# Antibody Fv mutations against a bacterial DUF3303 domain-containing protein

Target sequence: MKHMIEWAFSSDTYERGMKQFLETGGPDPEGVKTIGRWHAPGSKYGFHLVEADPVDVTKLTAQWASLVDVTITPVIDDEEAKKGLSATF

Starting Fv, numbered sequentially along each chain: VH: EVQLVESGGGLVQPGGSLRLSCAASGFDFDDRKVHWVRQAPGKGLEWVASIDTYDGDTYYADSVKGRFTISADTSKNTAYLQMNSLRAEDTAVYYCARPYSNTWQSYLRYWGQGTLVTVSS VL: DIQMTQSPSSLSASVGDRVTITCRASQSIGNFVAWYQQKPGKAPKLLIYSVNYLASGVPSRFSGSRSGTDFTLTISSLQPEDFATYYCQQYRDYPFTFGQGTKVEIK

Computed backbone of the complex, before any changes:
Amino acid sequence: MKHMIEWAFSSDTYERGMKQFLETGGPDPEGVKTIGRWHAPGSKYGFHLVEADPVDVTKLTAQWASLVDVTITPVIDDEEAKKGLSATF
Amino acid sequence: EVQLVESGGGLVQPGGSLRLSCAASGFDFDDRKVHWVRQAPGKGLEWVASIDTYDGDTYYADSVKGRFTISADTSKNTAYLQMNSLRAEDTAVYYCARPYSNTWQSYLRYWGQGTLVTVSS
Amino acid sequence: DIQMTQSPSSLSASVGDRVTITCRASQSIGNFVAWYQQKPGKAPKLLIYSVNYLASGVPSRFSGSRSGTDFTLTISSLQPEDFATYYCQQYRDYPFTFGQGTKVEIK
Repeated sequence: MKHMIEWAFSSDTYERGMKQFLETGGPDPEGVKTIGRWHAPGSKYGFHLVEADPVDVTKLTAQWASLVDVTITPVIDDEEAKKGLSATF
Repeated sequence: EVQLVESGGGLVQPGGSLRLSCAASGFDFDDRKVHWVRQAPGKGLEWVASIDTYDGDTYYADSVKGRFTISADTSKNTAYLQMNSLRAEDTAVYYCARPYSNTWQSYLRYWGQGTLVTVSS
Repeated sequence: DIQMTQSPSSLSASVGDRVTITCRASQSIGNFVAWYQQKPGKAPKLLIYSVNYLASGVPSRFSGSRSGTDFTLTISSLQPEDFATYYCQQYRDYPFTFGQGTKVEIK
């Protein structure tokens, strides 16, 4: 199952968050596979697409819980959307 | 489940060539990074080469630069190590290995069984 | 190049012992450290990545820690299946480098 994680630092957490990212590389816990990670220029916010079950997504977001605000949206790609839409149309 | 299978090892004379293959299954091979690590008999682990298939960037240990070439064919889910101008010190078990995900994290989650290369007169 | 100096090169221990293995990096490498276990005739197996992340299926008696450029693998209570050779690895920068290995033997 794919999840789009929209993440954002506040002014209070930005420096600590960037240091943590540079020190760790933002590793995936077991059960979470990063498909892609994108930073808006300046890295104050961005988008992180993962393949994982929702419980495992929580392992990832908990690692960053004191640093970022997140919005997590389940997503499907074009092929998956095609399969679902074809049931009706 | 991820599986990596190396092949192409064998006995070769100094100055000879071999091509190793690493066939992957159990995940989409458009995953970007493949690494080769070798282990001489009774010795430790030595990183040899890496490829990032997204941009085609390759990296080599100094001991193999100019002699070894890493490549990948994503349509076959296979990476290769072309080894030229082989020397006795290249004798080792050669492992292919891959990280768990497409991050800059290159720790080696998945390993093949290894293939033995012996360079001897 | 980044050197990983691993110690000890070997140790003897009894089942139930606490075992500590150390790697020192020659320069700052952040948390880009992994630990592997290897048994004779087998491929290495990932134990720990990013200093202290336990790989799936690895028992909780294995743990890792960092102090500056010193990295430690700890086995809290050694089990018969833990007699093996252990390697640290830095993966911050190419060329990636391993420690020389630590052979853990039964006393």

All structures and effects described here are predictions from a structural model, unverified by experiment.

## Light-chain S50L

Introducing light-chain S50L sharply lowers predicted affinity for the target. In the baseline, this CDR-L2 serine rests against P27 in a target loop. With leucine, the model cannot place the antibody reliably, which may mean there is too little room for a longer side chain.

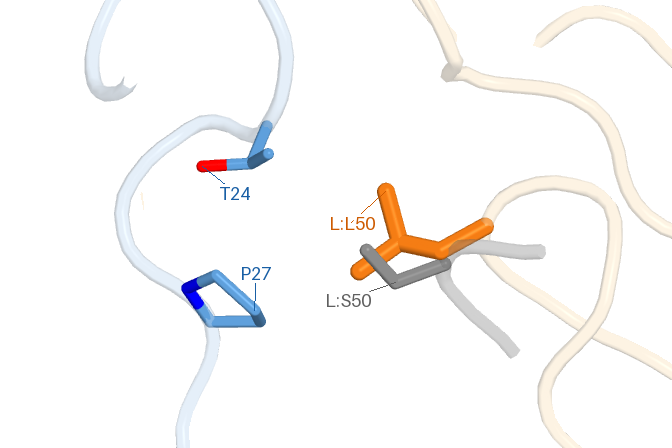
Light-chain S50L beside target T24 and P27, with the old side chain in gray, the new one in orange and target residues in blue. Dashes in these pictures mark polar contacts in a single prediction; a bond that most other predictions lack is treated as absent in the text.

## Light-chain S50T

Light-chain S50T is classed as affinity-neutral in the prediction. Threonine keeps the contact with target P27 and also reaches T24, without evident benefit. Taken with the leucine result, this suggests room for a small hydroxyl-bearing residue and perhaps little more. The baseline keeps serine.

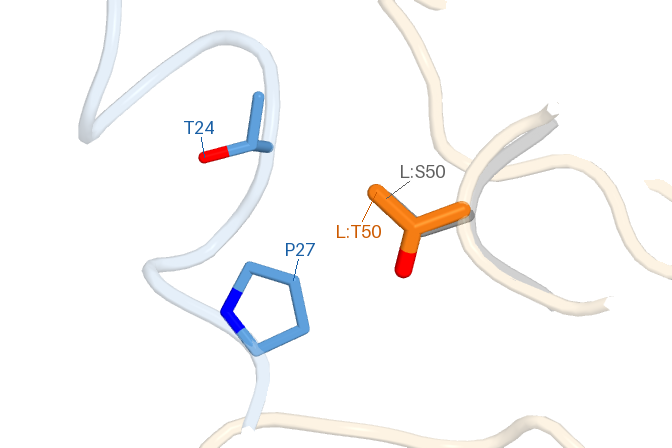
Light-chain S50T with target T24 and P27.

## Heavy-chain D30Y + Q105K

The heavy-chain D30Y + Q105K variant has improved predicted binding and becomes the baseline. In CDR-H1, D30 has no lasting target contact, whereas tyrosine lies against I35 on a target strand. In CDR-H3, Q105 hydrogen-bonds to the backbone of target T24 and touches P27, and lysine gives up both interactions. Elsewhere, heavy-chain D28 gains a salt bridge to target K33, while heavy-chain W104 loses touch with target G25.

An aromatic ring against isoleucine and a new charge pair could outweigh these losses, but neither mutation is tested alone, so neither can take the credit.

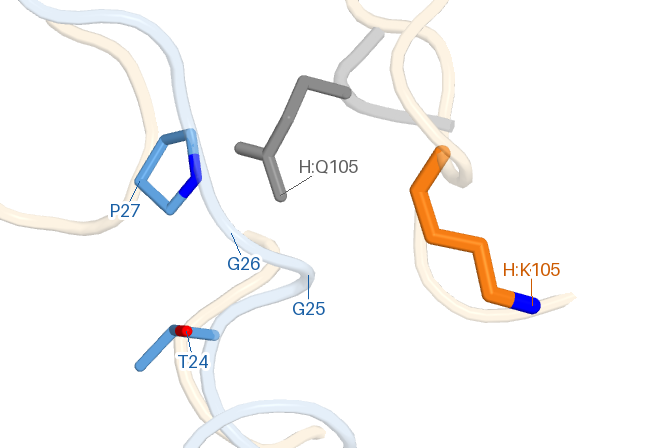
Heavy-chain Q105K with target T24, G25, G26 and P27.

## Light-chain P95T

Predicted binding after light-chain P95T is reduced. Neither residue makes a persistent target contact from this CDR-L3 position, and heavy-chain W104 actually regains target G25, so the contacts do not explain the loss. Proline restricts the backbone and may help hold the loop in shape.

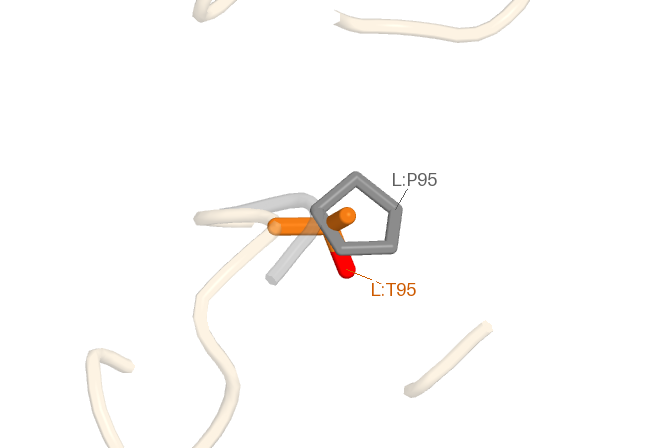
Light-chain P95T, with no target residue near enough to draw.

## Light-chain Y53W

With light-chain Y53W, interaction with the target is expected to be essentially unaffected. The CDR-L2 tyrosine covers target P27, P29 and Q63 and hydrogen-bonds to Q63. Tryptophan loses that bond but covers the same residues along with target D28, and heavy-chain Y100 picks up target V32. Aromatic rings sit well against prolines, and the broader contact may offset the missing bond. Tyrosine stays in the baseline.

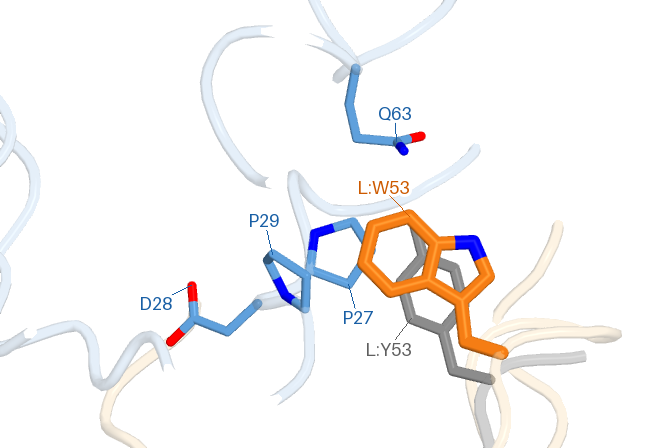
Light-chain Y53W with target P27, D28, P29 and Q63.

## Light-chain F32K

The binder bearing light-chain F32K is predicted to engage the target far less tightly than the baseline does. The CDR-L1 phenylalanine lies across target E23, T24 and G25, where a helix gives way to a loop. Lysine yields no dependable binding arrangement. Although it could in principle pair with target E23, a flexible charged chain seems a poor substitute for the flat ring.

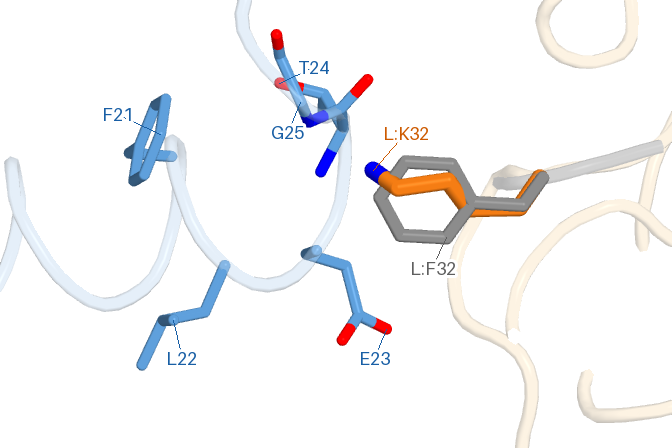
Light-chain F32K laid onto the baseline pose, with target F21, L22, E23, T24 and G25.

## Heavy-chain D28L + Y100E

Introducing heavy-chain D28L + Y100E lowers predicted affinity. Both positions face target K33: heavy-chain D28 forms a salt bridge with it, and Y100 in CDR-H3 rests against it. Leucine loses the bridge, and glutamate only grazes the lysine despite its complementary charge. Heavy-chain W104 regains target G25. Weaker engagement of K33 is a plausible cause, though the two mutations' shares cannot be separated.

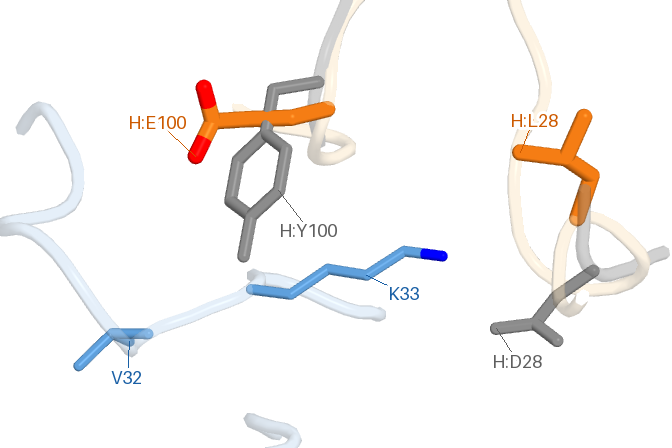
Heavy-chain Y100E and D28L with target V32 and K33.

## Light-chain F32H + S56I

Light-chain F32H + S56I is classed as strongly affinity-reducing in the prediction. Of the target residues under the phenylalanine, histidine keeps T24 and loses E23 and G25. In CDR-L2, isoleucine makes fuller contact with target E30, which serine only brushes, and heavy-chain W104 again reaches target G25. The smaller, more polar ring is a likely culprit given the F32K result, but S56I may also contribute.

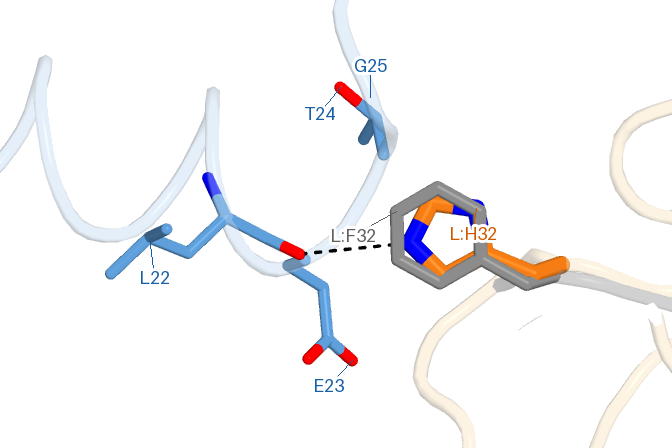
Light-chain F32H with target L22, E23, T24 and G25.

## Light-chain N31G

Predicted binding of the light-chain N31G variant is impaired. This CDR-L1 asparagine makes a backbone-to-backbone hydrogen bond with target E23 and touches T24. Glycine keeps the bond but loses T24, and may also loosen the loop. Heavy-chain W104 recovers target G25 here too, a contact that evidently does not signal improvement.

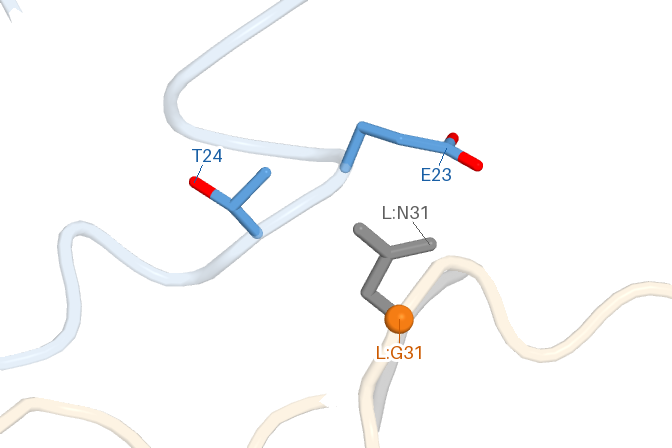
Light-chain N31G with target E23 and T24.

## Light-chain G30K

Binding after light-chain G30K is computed to be reduced. The CDR-L1 glycine only skims target E23, while lysine leans against it without forming a salt bridge. Light-chain F32 loses its own contact with E23, and the bridge from heavy-chain D28 to target K33 disappears, although heavy-chain W104 regains target G25. The added side chain may shift the fit enough to cost more than it brings.

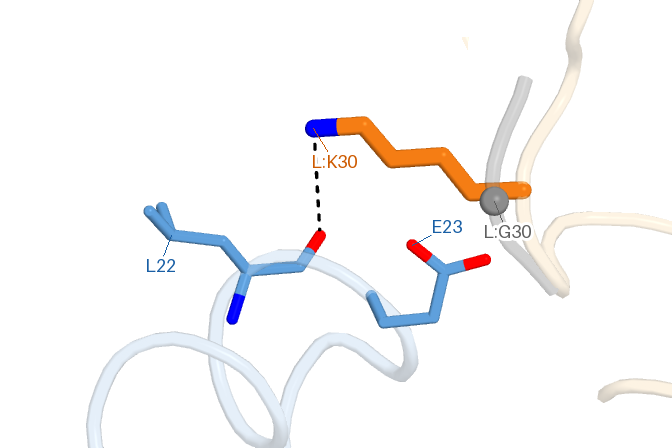
Light-chain G30K with target L22 and E23.

## Light-chain F32V

With light-chain F32V, interaction with the target is predicted to be strongly disfavoured. The ring spanning target E23 to G25 is gone, and the model finds no trustworthy placement for the antibody. Valine is hydrophobic but short and branched, so hydrophobicity alone appears insufficient here.

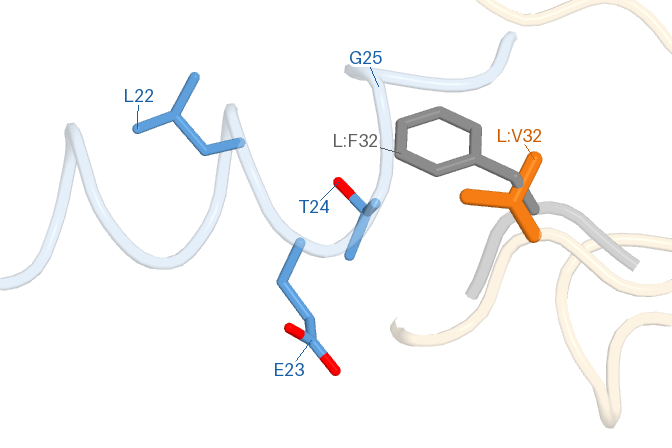
Light-chain F32V with target L22, E23, T24 and G25.

## Light-chain N31L

The binder bearing light-chain N31L is expected to engage the target much less tightly than the baseline does. Leucine keeps both the backbone bond to target E23 and the contact with T24, so local contacts do not account for the drop. Farther away, heavy-chain D28 loses its bridge to target K33 and heavy-chain W104 regains target G25. Since glycine also fares poorly, asparagine's polar amide may suit this site or support the loop's shape.

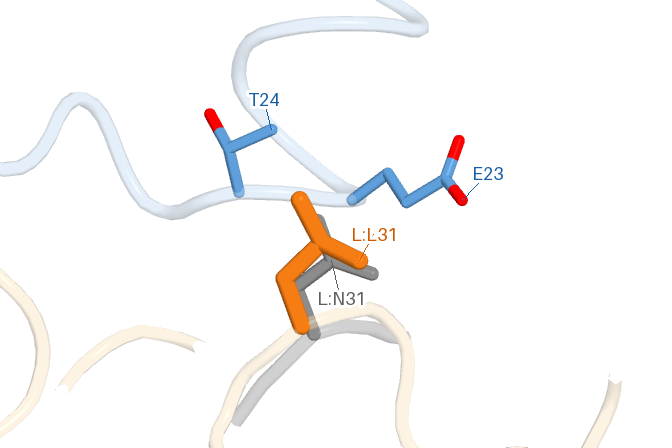
Light-chain N31L with target E23 and T24.

## Light-chain F32T

Introducing light-chain F32T greatly lowers predicted affinity. Threonine holds none of the phenylalanine's contacts with target E23, T24 and G25, and the antibody adopts a different pose. Together with the lysine and valine results, this suggests that the ring helps set the orientation of the whole Fv.

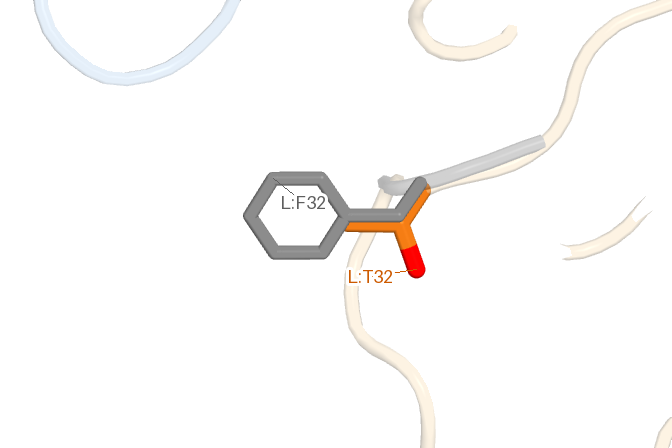
Light-chain F32T with the baseline binder laid onto the new pose, and no target residue near enough to draw.

## Heavy-chain T103N + light-chain F32H

Heavy-chain T103N + light-chain F32H is classed as affinity-reducing in the prediction. In CDR-H3, T103 makes only glancing contact with target G26, D28, T34 and R37, whereas asparagine hydrogen-bonds to target D28, R37 and the G26 backbone. Histidine trades the phenylalanine's contacts for a hydrogen bond to the backbone of target L22, and light-chain Y53 loses target P29.

The new bonds apparently fail to make up for the lost packing. The drop is milder than with light-chain F32H + S56I, but the accompanying mutations differ, so this does not establish that T103N helps.

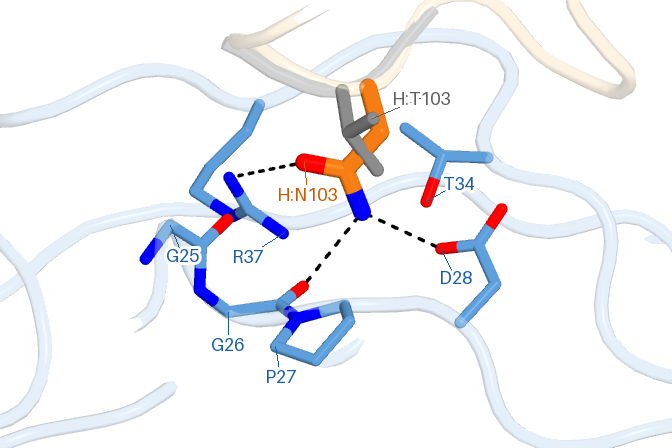
Heavy-chain T103N with target G25, G26, P27, D28, T34 and R37.

## Heavy-chain S106D

The heavy-chain S106D variant has improved predicted binding and becomes the baseline. Neither serine nor aspartate makes lasting contact with the target from this CDR-H3 position, so direct contacts do not explain the gain. Aspartate might steady the loop or alter its electrostatics beside heavy-chain K105.

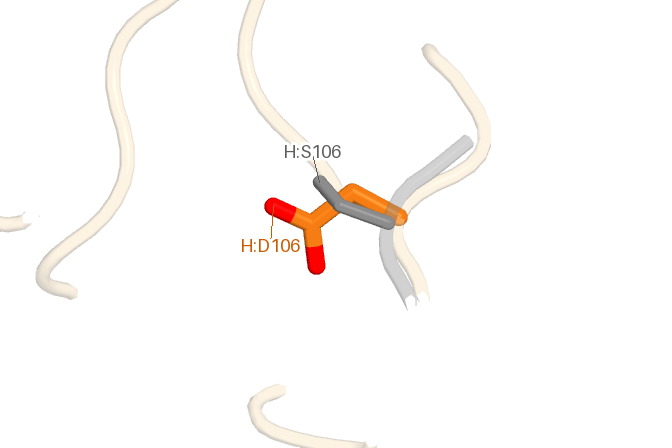
Heavy-chain S106D, with no target residue near enough to draw.

## The resulting design

The best design carries heavy-chain D30Y + Q105K + S106D with the original light chain. It is predicted to bind far better than the starting Fv, and its modelled interface is moderately confident.

Final sequence: VH: EVQLVESGGGLVQPGGSLRLSCAASGFDFYDRKVHWVRQAPGKGLEWVASIDTYDGDTYYADSVKGRFTISADTSKNTAYLQMNSLRAEDTAVYYCARPYSNTWKDYLRYWGQGTLVTVSS VL: DIQMTQSPSSLSASVGDRVTITCRASQSIGNFVAWYQQKPGKAPKLLIYSVNYLASGVPSRFSGSRSGTDFTLTISSLQPEDFATYYCQQYRDYPFTFGQGTKVEIK

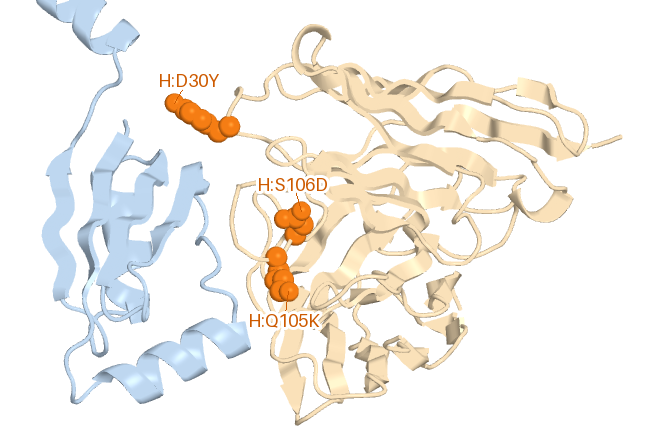
The whole final complex, with the target in pale blue, the binder in pale orange and side chains that differ from the start as orange spheres.

## What the predictions favour against this target

At the end of the target helix, the predictions favour phenylalanine at light-chain 32, lying across E23 to G25, with asparagine at light-chain 31 and glycine at 30. Light-chain R66 pairs with target E23 and heavy-chain W104 covers target F21 and L22, though neither is varied here.

The target's proline-containing loop suits a small serine or threonine at light-chain 50 and an aromatic tyrosine or tryptophan at 53. Light-chain Y49 and heavy-chain S101, also unvaried, hydrogen-bond to target D28.

Along the target strand, the best model engages K33 with acidic heavy-chain D28 and D31 and aromatic Y100. Heavy-chain Y30 covers target I35, while heavy-chain N102 hydrogen-bonds to the backbone of target T34 and I35. Outside the direct contacts, the predictions favour heavy-chain D106 and light-chain P95, and heavy-chain K105 is supported only in combination with Y30.

They argue most strongly against replacing light-chain F32 with small or charged residues and against leucine at light-chain 31 or 50. Both variants with histidine at light-chain 32 also lose ground, as does stripping acid and ring together from heavy-chain 28 and 100. Added contacts alone are a poor guide, since several variants gain them and are still predicted to bind less well.